Student: The site on this DUF402 domain-containing protein mixes aromatic rings, arginines and acidic side chains. How can a 68-residue minibinder cover the rings while matching both kinds of charge?

The target is MSSDVVRVVYRKYDGSAHRDYPARRLTEDEVGVWLGVPRGTESIYHGRPSVEQIPFVLLVPREQWWTCMFNPPPRTSEVYCDIASPARWEDESTVHLIDLDLDVVRRRATGLVELRDEDEFAEHRARYGYPEDVVESAWAAARWLQDALGDGTEPFASAYRKWLALVC

The starting binder is MTLPELAAMAHKKIFRRLKHAHPGVSDARIREVADLVMASLMRPVAAGEASYIKQDQDDVIDKLAPLL

Folding the sequences together gives this model.
Amino acid sequence: MSSDVVRVVYRKYDGSAHRDYPARRLTEDEVGVWLGVPRGTESIYHGRPSVEQIPFVLLVPREQWWTCMFNPPPRTSEVYCDIASPARWEDESTVHLIDLDLDVVRRRATGLVELRDEDEFAEHRARYGYPEDVVESAWAAARWLQDALGDGTEPFASAYRKWLALVC
Amino acid sequence: MTLPELAAMAHKKIFRRLKHAHPGVSDARIREVADLVMASLMRPVAAGEASYIKQDQDDVIDKLAPLL
Repeated sequence: MSSDVVRVVYRKYDGSAHRDYPARRLTEDEVGVWLGVPRGTESIYHGRPSVEQIPFVLLVPREQWWTCMFNPPPRTSEVYCDIASPARWEDESTVHLIDLDLDVVRRRATGLVELRDEDEFAEHRARYGYPEDVVESAWAAARWLQDALGDGTEPFASAYRKWLALVC
Repeated sequence: MTLPELAAMAHKKIFRRLKHAHPGVSDARIREVADLVMASLMRPVAAGEASYIKQDQDDVIDKLAPLL
């Protein structure tokens, strides 16, 4: 495996498969690891094969309870953050995340920021028994992102664009 | 997960999302548009071209939600 290929693995809290795909390491900075996912990337979604039709950049931060996809046109979601447990790097080439249901999304056409899937979060909290510290951390990240995606906070404002240009 | 199971999960999420965004619209009308979203998502799957990811759902929802 190339040293710049990173396998990105999301699971639900019960360990069931969510998303699994290869990405290209673009850089690493103070925020985290920047990964590119080009058009044609073969991915797995809930255990089913798919092919990425539109490229994106994934930012995997250190010690934060989110990951962030940056999307080019024509994707209607410009910035798409999944609330997830802090990234666990198995090694330099594989990162594991636990998806915690909530998403925070900036819409391209309007710039509006939406929080999504609160119902699913409530259902999974009960079903999987999310610990109180996990619940508190997930909501703290979601609330922070609701402001940060729309108020000029980097890297969500503009810093991502040079990386997005590389995968397009 | 089987394709019918994945489709059922997606349909539930789409219905909920449309209903939350349009609380004054009847459940029957929300279901009608959710069915259209599902049909649009499934067409490329039958052709072997589509993925069943959240971002694809967003694009189709945004295209069809104006019917509400």

Tutor: We can compare candidates, each made from the reference, meaning the best design so far. All structures and binding outcomes here are computed, not measured. Positions always refer to the binder; names like Y45 belong to the target unless marked otherwise.

Student: Take Y to F at position 52, a loop tyrosine resting against target Y45. Is affinity gained or lost?

Tutor: A gain is predicted, making this the reference. Phenylalanine only grazes Y45, but neighbouring binder G48 gains a backbone hydrogen bond with V51, and binder E49 meets Q53. Removing the hydroxyl may let the loop settle differently.

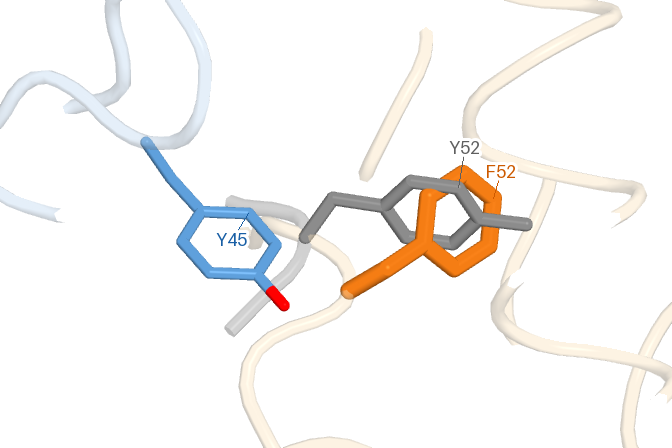
Y to F at position 52 beside Y45, with the old side chain gray, the new orange and target residues blue. Only one of the repeated predictions is pictured each time, with dashes for its possible hydrogen bonds; only those that persist from model to model count as bonds in the text.

Student: A helix 1 leucine lies against Y45, H46 and R48. With L to S at position 6, is binding tighter?

Tutor: No, it is predicted to be weaker, so leucine stays. Serine hardly reaches R48 and leaves both rings, probably being too small and polar to cover them.

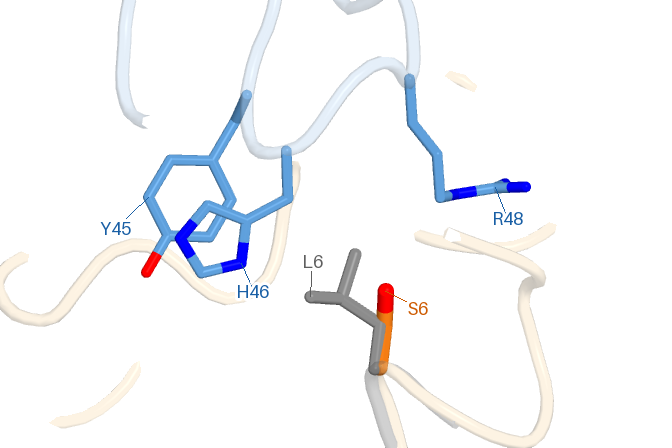
L to S at position 6, with target Y45, H46 and R48.

Student: What about L to K at position 6, against those same three residues? Worth it?

Tutor: Probably not; predicted binding falls sharply. Lysine reaches Y45 and H46, but binder M1 and M9 lose hold of H46. A charge seems to disrupt this cluster.

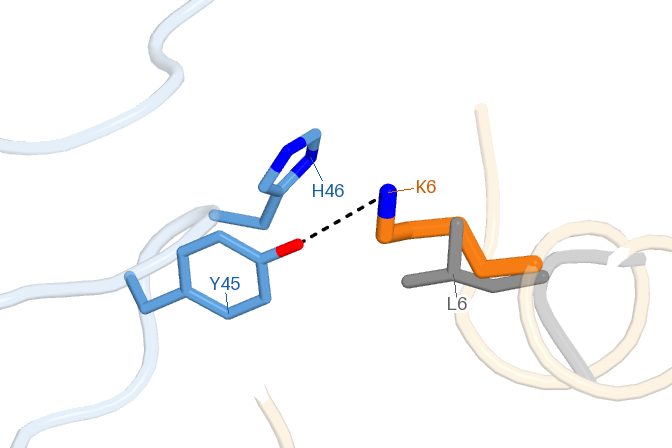
L to K at position 6 near target Y45 and H46, with the old binder overlaid on the new pose.

Student: Consider L to E at position 3, which touches R48 from helix 1, plus I to G at position 53, which touches R19 and Y45 from the loop. Do they compromise binding?

Tutor: No, the candidate is predicted to match the reference, and ties are not carried forward. Glutamate forms a salt bridge with R48, while glycine surrenders most of isoleucine's packing. The effects could cancel, or both be small.

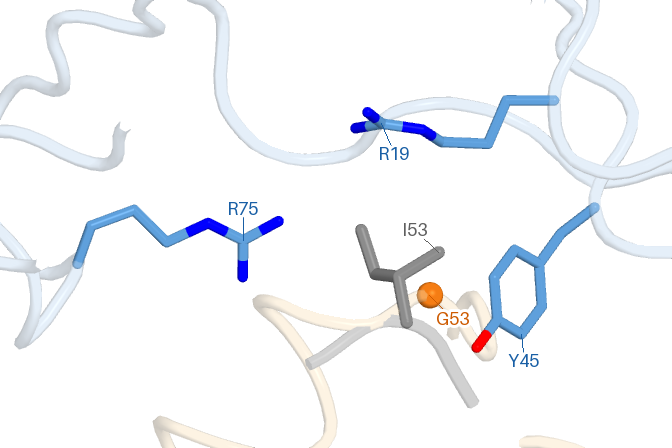
I to G at position 53, with target R19, Y45 and R75.

Student: A helix 3 glutamine sits against M69, R75 and Y80. Which way does Q to V at position 55 push binding?

Tutor: Nowhere; the prediction stays put. Valine keeps all three contacts, suggesting that the amide is dispensable.

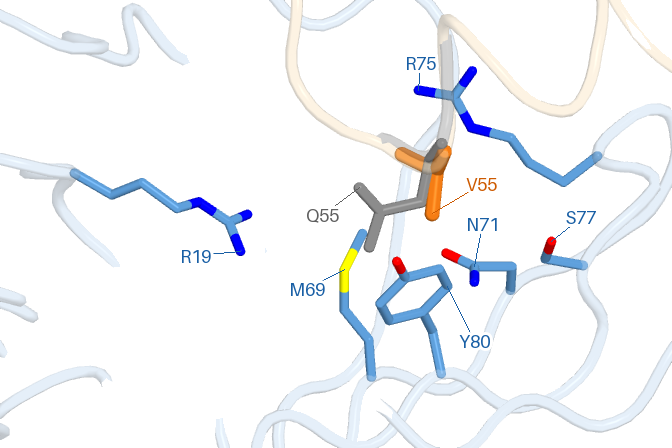
Q to V at position 55, with target M69, R75 and Y80.

Student: A helix 3 aspartate hydrogen-bonds to T76 and pairs with R107. True or false: D to A at position 62 weakens binding.

Tutor: False; it is expected to bind just as well. Alanine still touches T76 but loses both polar interactions, which perhaps only just repay the cost of displacing water.

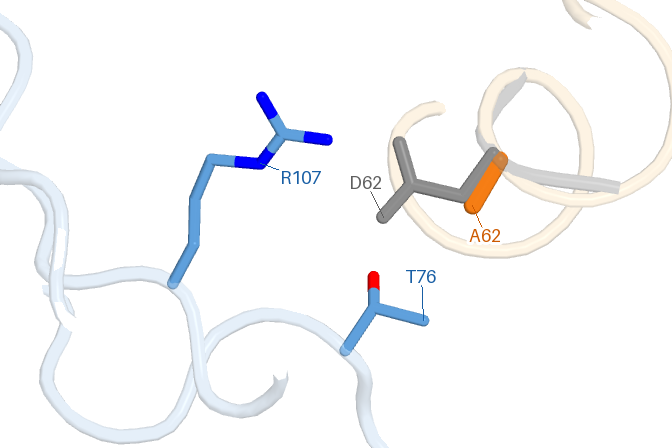
D to A at position 62, with target T76 and R107.

Student: Back at the glutamine against M69, R75 and Y80, does Q to Y at position 55 gain or lose affinity?

Tutor: Neither, as modelled. Tyrosine keeps those contacts and hydrogen-bonds to R19 and D82, while binder M1 and L6 each lose an interaction, possibly offsetting any benefit.

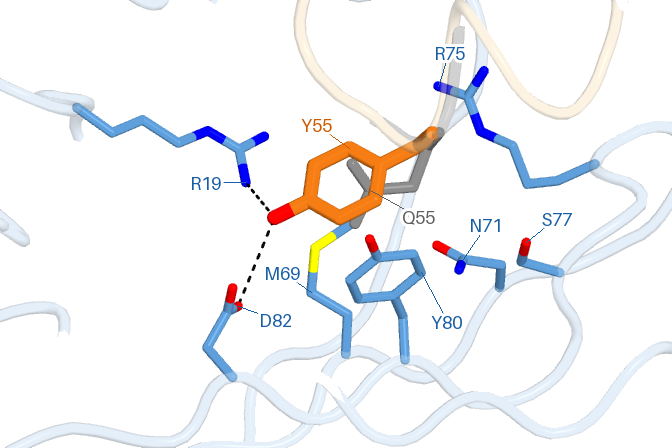
Q to Y at position 55, with target R19, M69, R75, Y80 and D82.

Student: Take R to E at position 16, which touches D119 and pairs with E123 from helix 1, plus F to G at position 52, which grazes Y45. Is binding tighter?

Tutor: No, predicted binding is essentially unchanged. Glutamate finds no lasting partner, and glycine still skims Y45. A new salt bridge from binder K13 to D117 may compensate.

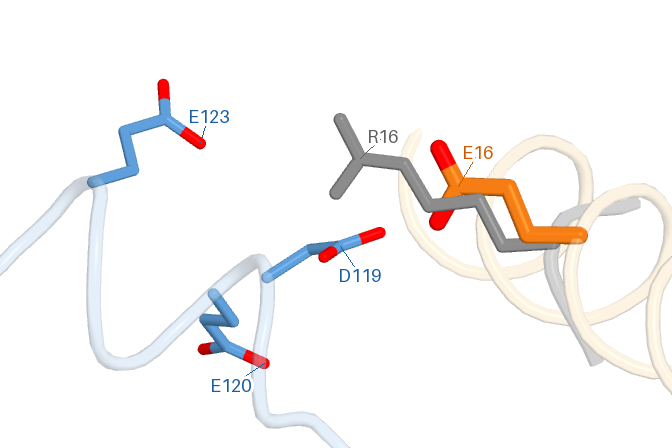
R to E at position 16, with target D119, E120 and E123.

Student: Is I to F at position 53 worthwhile, where isoleucine meets R19 and Y45?

Tutor: Not for binding; no change is expected. The ring also reaches M69, but binder L6 loses Y45 and binder K54 loses E120, so contacts may simply be traded.

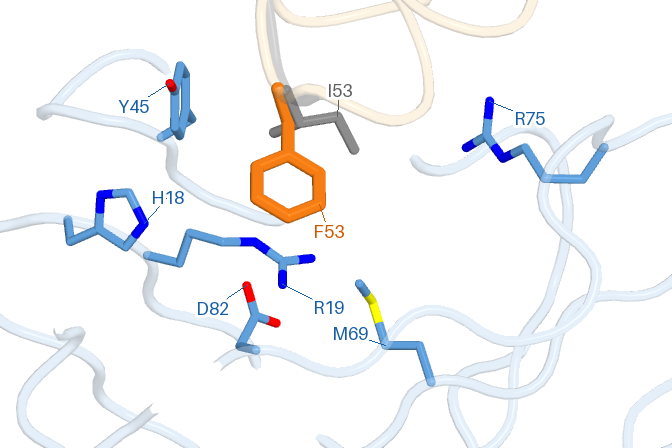
I to F at position 53, with target R19, Y45 and M69.

Student: Now combine L to E at position 3, against R48, with P to L at position 44, in helix 2 without stable target contact. Is binding compromised?

Tutor: No, an improvement is predicted, and both enter the reference. Glutamate pairs with R48, leucine finds no steady partner, and binder G48 switches its hydrogen bond from V51 to Q53. Charge pairing or relieving a helix of proline could help, but neither is isolated here.

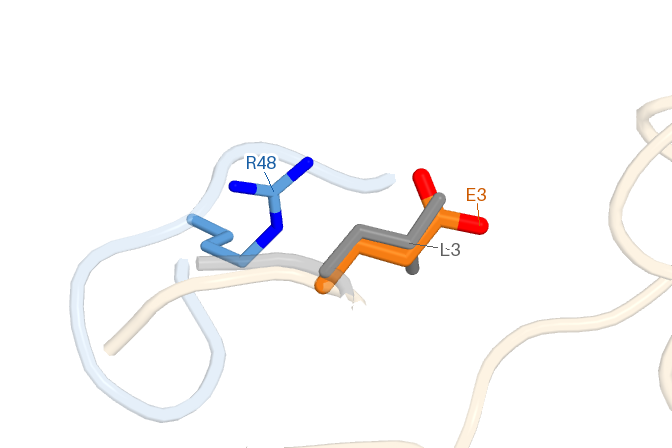
L to E at position 3, with target R48.

Student: In helix 3, take D to R at position 58, which pairs with R116, and D to E at position 62, which contacts T76 and R107. Which way does binding move?

Tutor: Downward, by prediction, so neither is kept. Glutamate preserves its partners; arginine pairs with D117 but presses against positive R116. Repulsion is plausible, though either substitution could contribute.

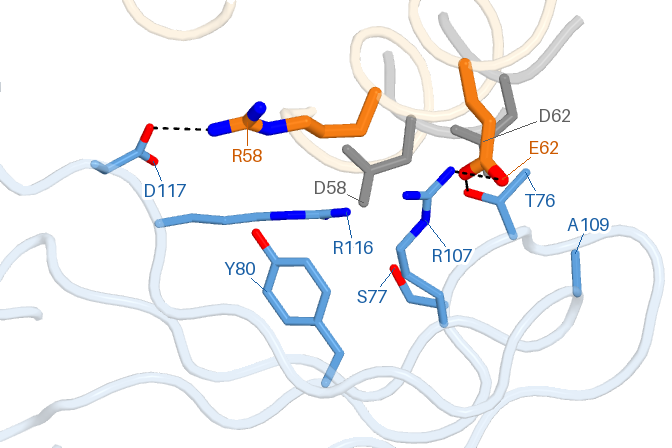
D to R at position 58 and D to E at position 62, with target T76, R107, R116 and D117.

Student: A helix 3 lysine touches Y80 and pairs with D82 and D103. True or false: K to Y at position 54 reduces binding.

Tutor: False; computed binding holds. Tyrosine lies against H18 and Y80, and aromatic packing may replace what the salt bridges provide.

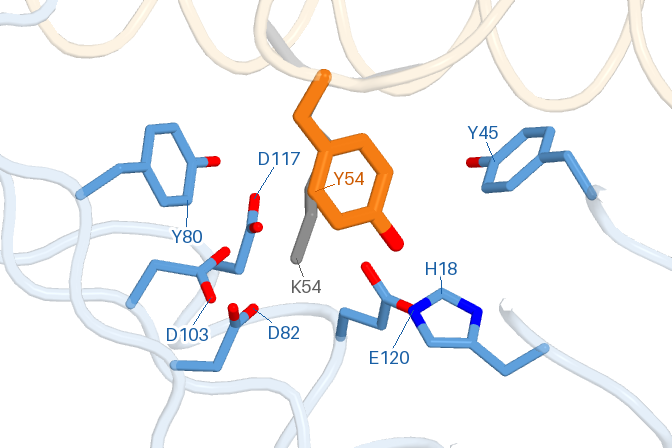
K to Y at position 54, with target H18, Y80, D82 and D103.

Student: Another helix 3 aspartate pairs with R75 and hydrogen-bonds to both backbone and side chain of T76. Does D to E at position 59 gain or lose affinity?

Tutor: It loses predicted affinity, so aspartate stays. Glutamate keeps R75 and the backbone bond but misses the T76 hydroxyl. Its extra carbon probably spoils the fit.

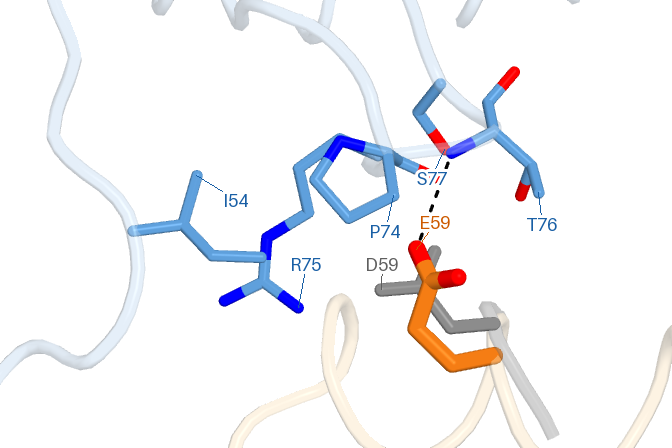
D to E at position 59, with target R75, T76 and S77.

Student: With E to S at position 3 and D to T at position 58, now paired with R48 and R116 respectively, is binding tighter?

Tutor: No, it is predicted to be about the same. Serine only brushes R48, while threonine hydrogen-bonds to R116, which apparently accepts a neutral polar partner.

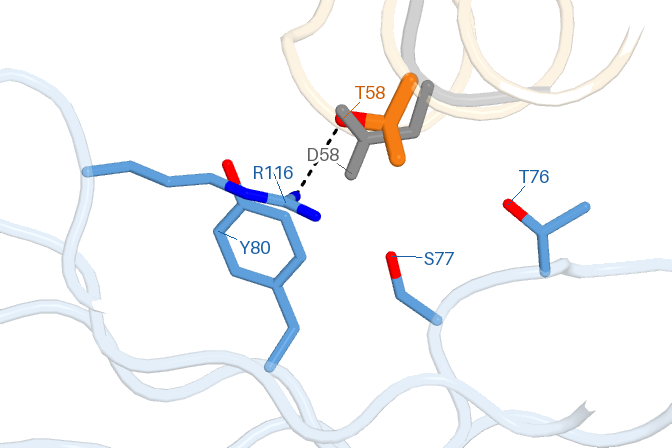
D to T at position 58, with target S77 and R116.

Student: Is E to Y at position 3 worth it alone, replacing that partner of R48?

Tutor: No change in binding is expected. Tyrosine scarcely meets R48, so the salt bridge looks dispensable. That hints, without proof, that position 44 matters in the earlier paired gain.

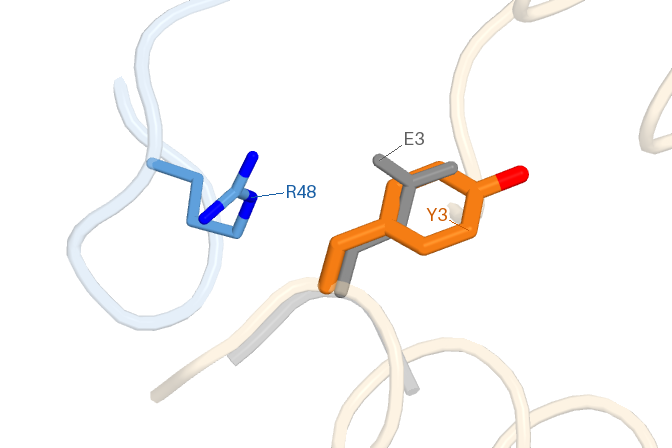
E to Y at position 3, with target R48.

Student: Take R to K at position 29, in helix 2 without lasting target contact, plus I to S at position 53, against R19 and Y45. Does binding suffer?

Tutor: No, it matches the reference in the prediction. Lysine also lacks a partner, and serine keeps only Y45. Bulk at position 53 seems optional.

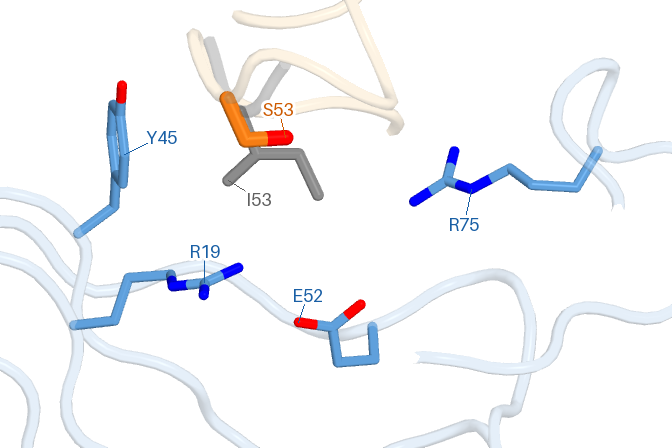
I to S at position 53, with target R19 and Y45.

Student: A helix 1 methionine leans on H46. Where does M to L at position 9 push binding?

Tutor: Nowhere, as computed. Leucine makes only glancing contact with H46, suggesting that this packing is secondary.

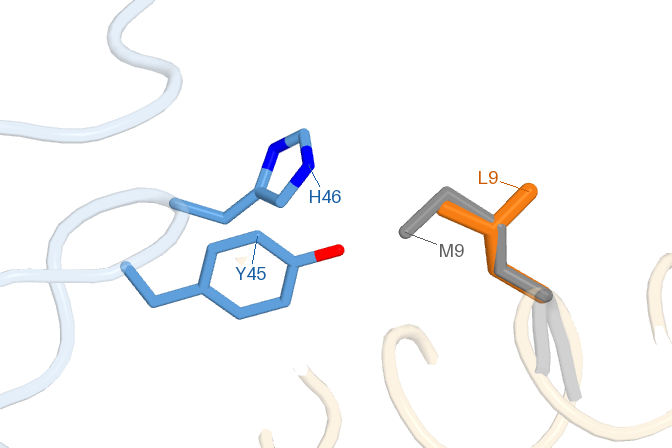
M to L at position 9, with target Y45 and H46.

Student: The binder's first residue touches H46, and their backbones share a hydrogen bond. True or false: M to E at position 1 weakens binding.

Tutor: False; modelled binding is just as good. Glutamate keeps both interactions and adds a hydrogen bond to H46, while binder M9 loses that ring. The backbone bond may matter more than the side chain.

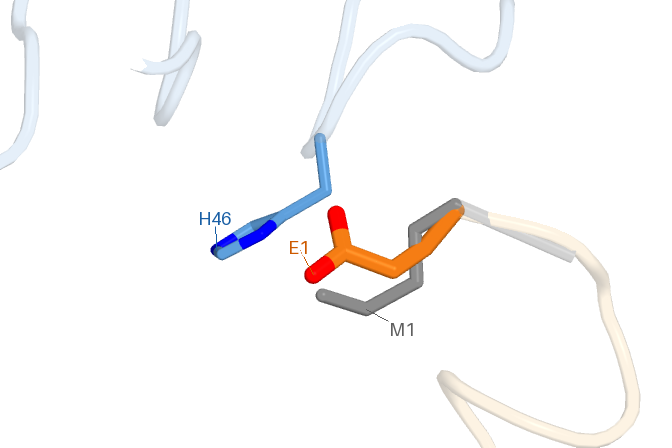
M to E at position 1, with target H46.

Student: A helix 1 lysine pairs with D117 and E120. Does K to R at position 13 gain or lose affinity?

Tutor: It gains predicted affinity and becomes the reference. Arginine both pairs with and lies against D117, while binder K54 picks up E120 and the D101 backbone, and binder R17 pairs with E114. Despite some lost contacts at positions 54 and 55, arginine's broad charged group may organize this network better.

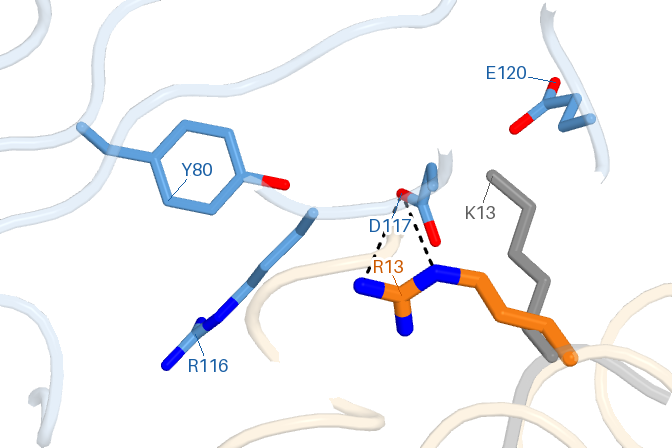
K to R at position 13, with target D117 and E120.

Student: Which design ranks best overall?

Tutor: The best is MTEPELAAMAHKRIFRRLKHAHPGVSDARIREVADLVMASLMRLVAAGEASFIKQDQDDVIDKLAPLL

It carries L to E at position 3, K to R at position 13, P to L at position 44 and Y to F at position 52. It is predicted to bind far better than the start, with a confidently modelled interface.

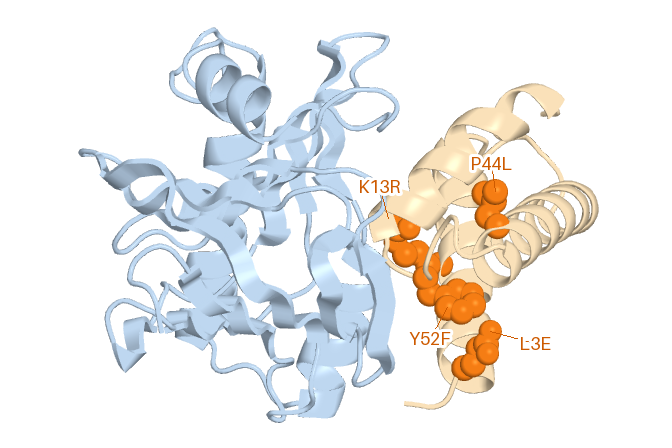
The final complex, with the target pale blue, the binder pale orange and side chains differing from the start as orange spheres.

Student: What does this target want from a binder?

Tutor: The predictions favor leucine at position 6 against Y45, H46 and R48, a short aspartate at position 59 for R75 and T76, and arginine at position 13 beside D117. They prefer phenylalanine to tyrosine at position 52, and support leucine at position 44 with glutamate at position 3 as a pair. Positions 1, 3, 9, 53, 54, 55 and 62 tolerate some variety, and added contacts there need not help. They argue against serine or lysine at position 6, a longer acid at position 59 and, less certainly, a positive charge at position 58 facing R116.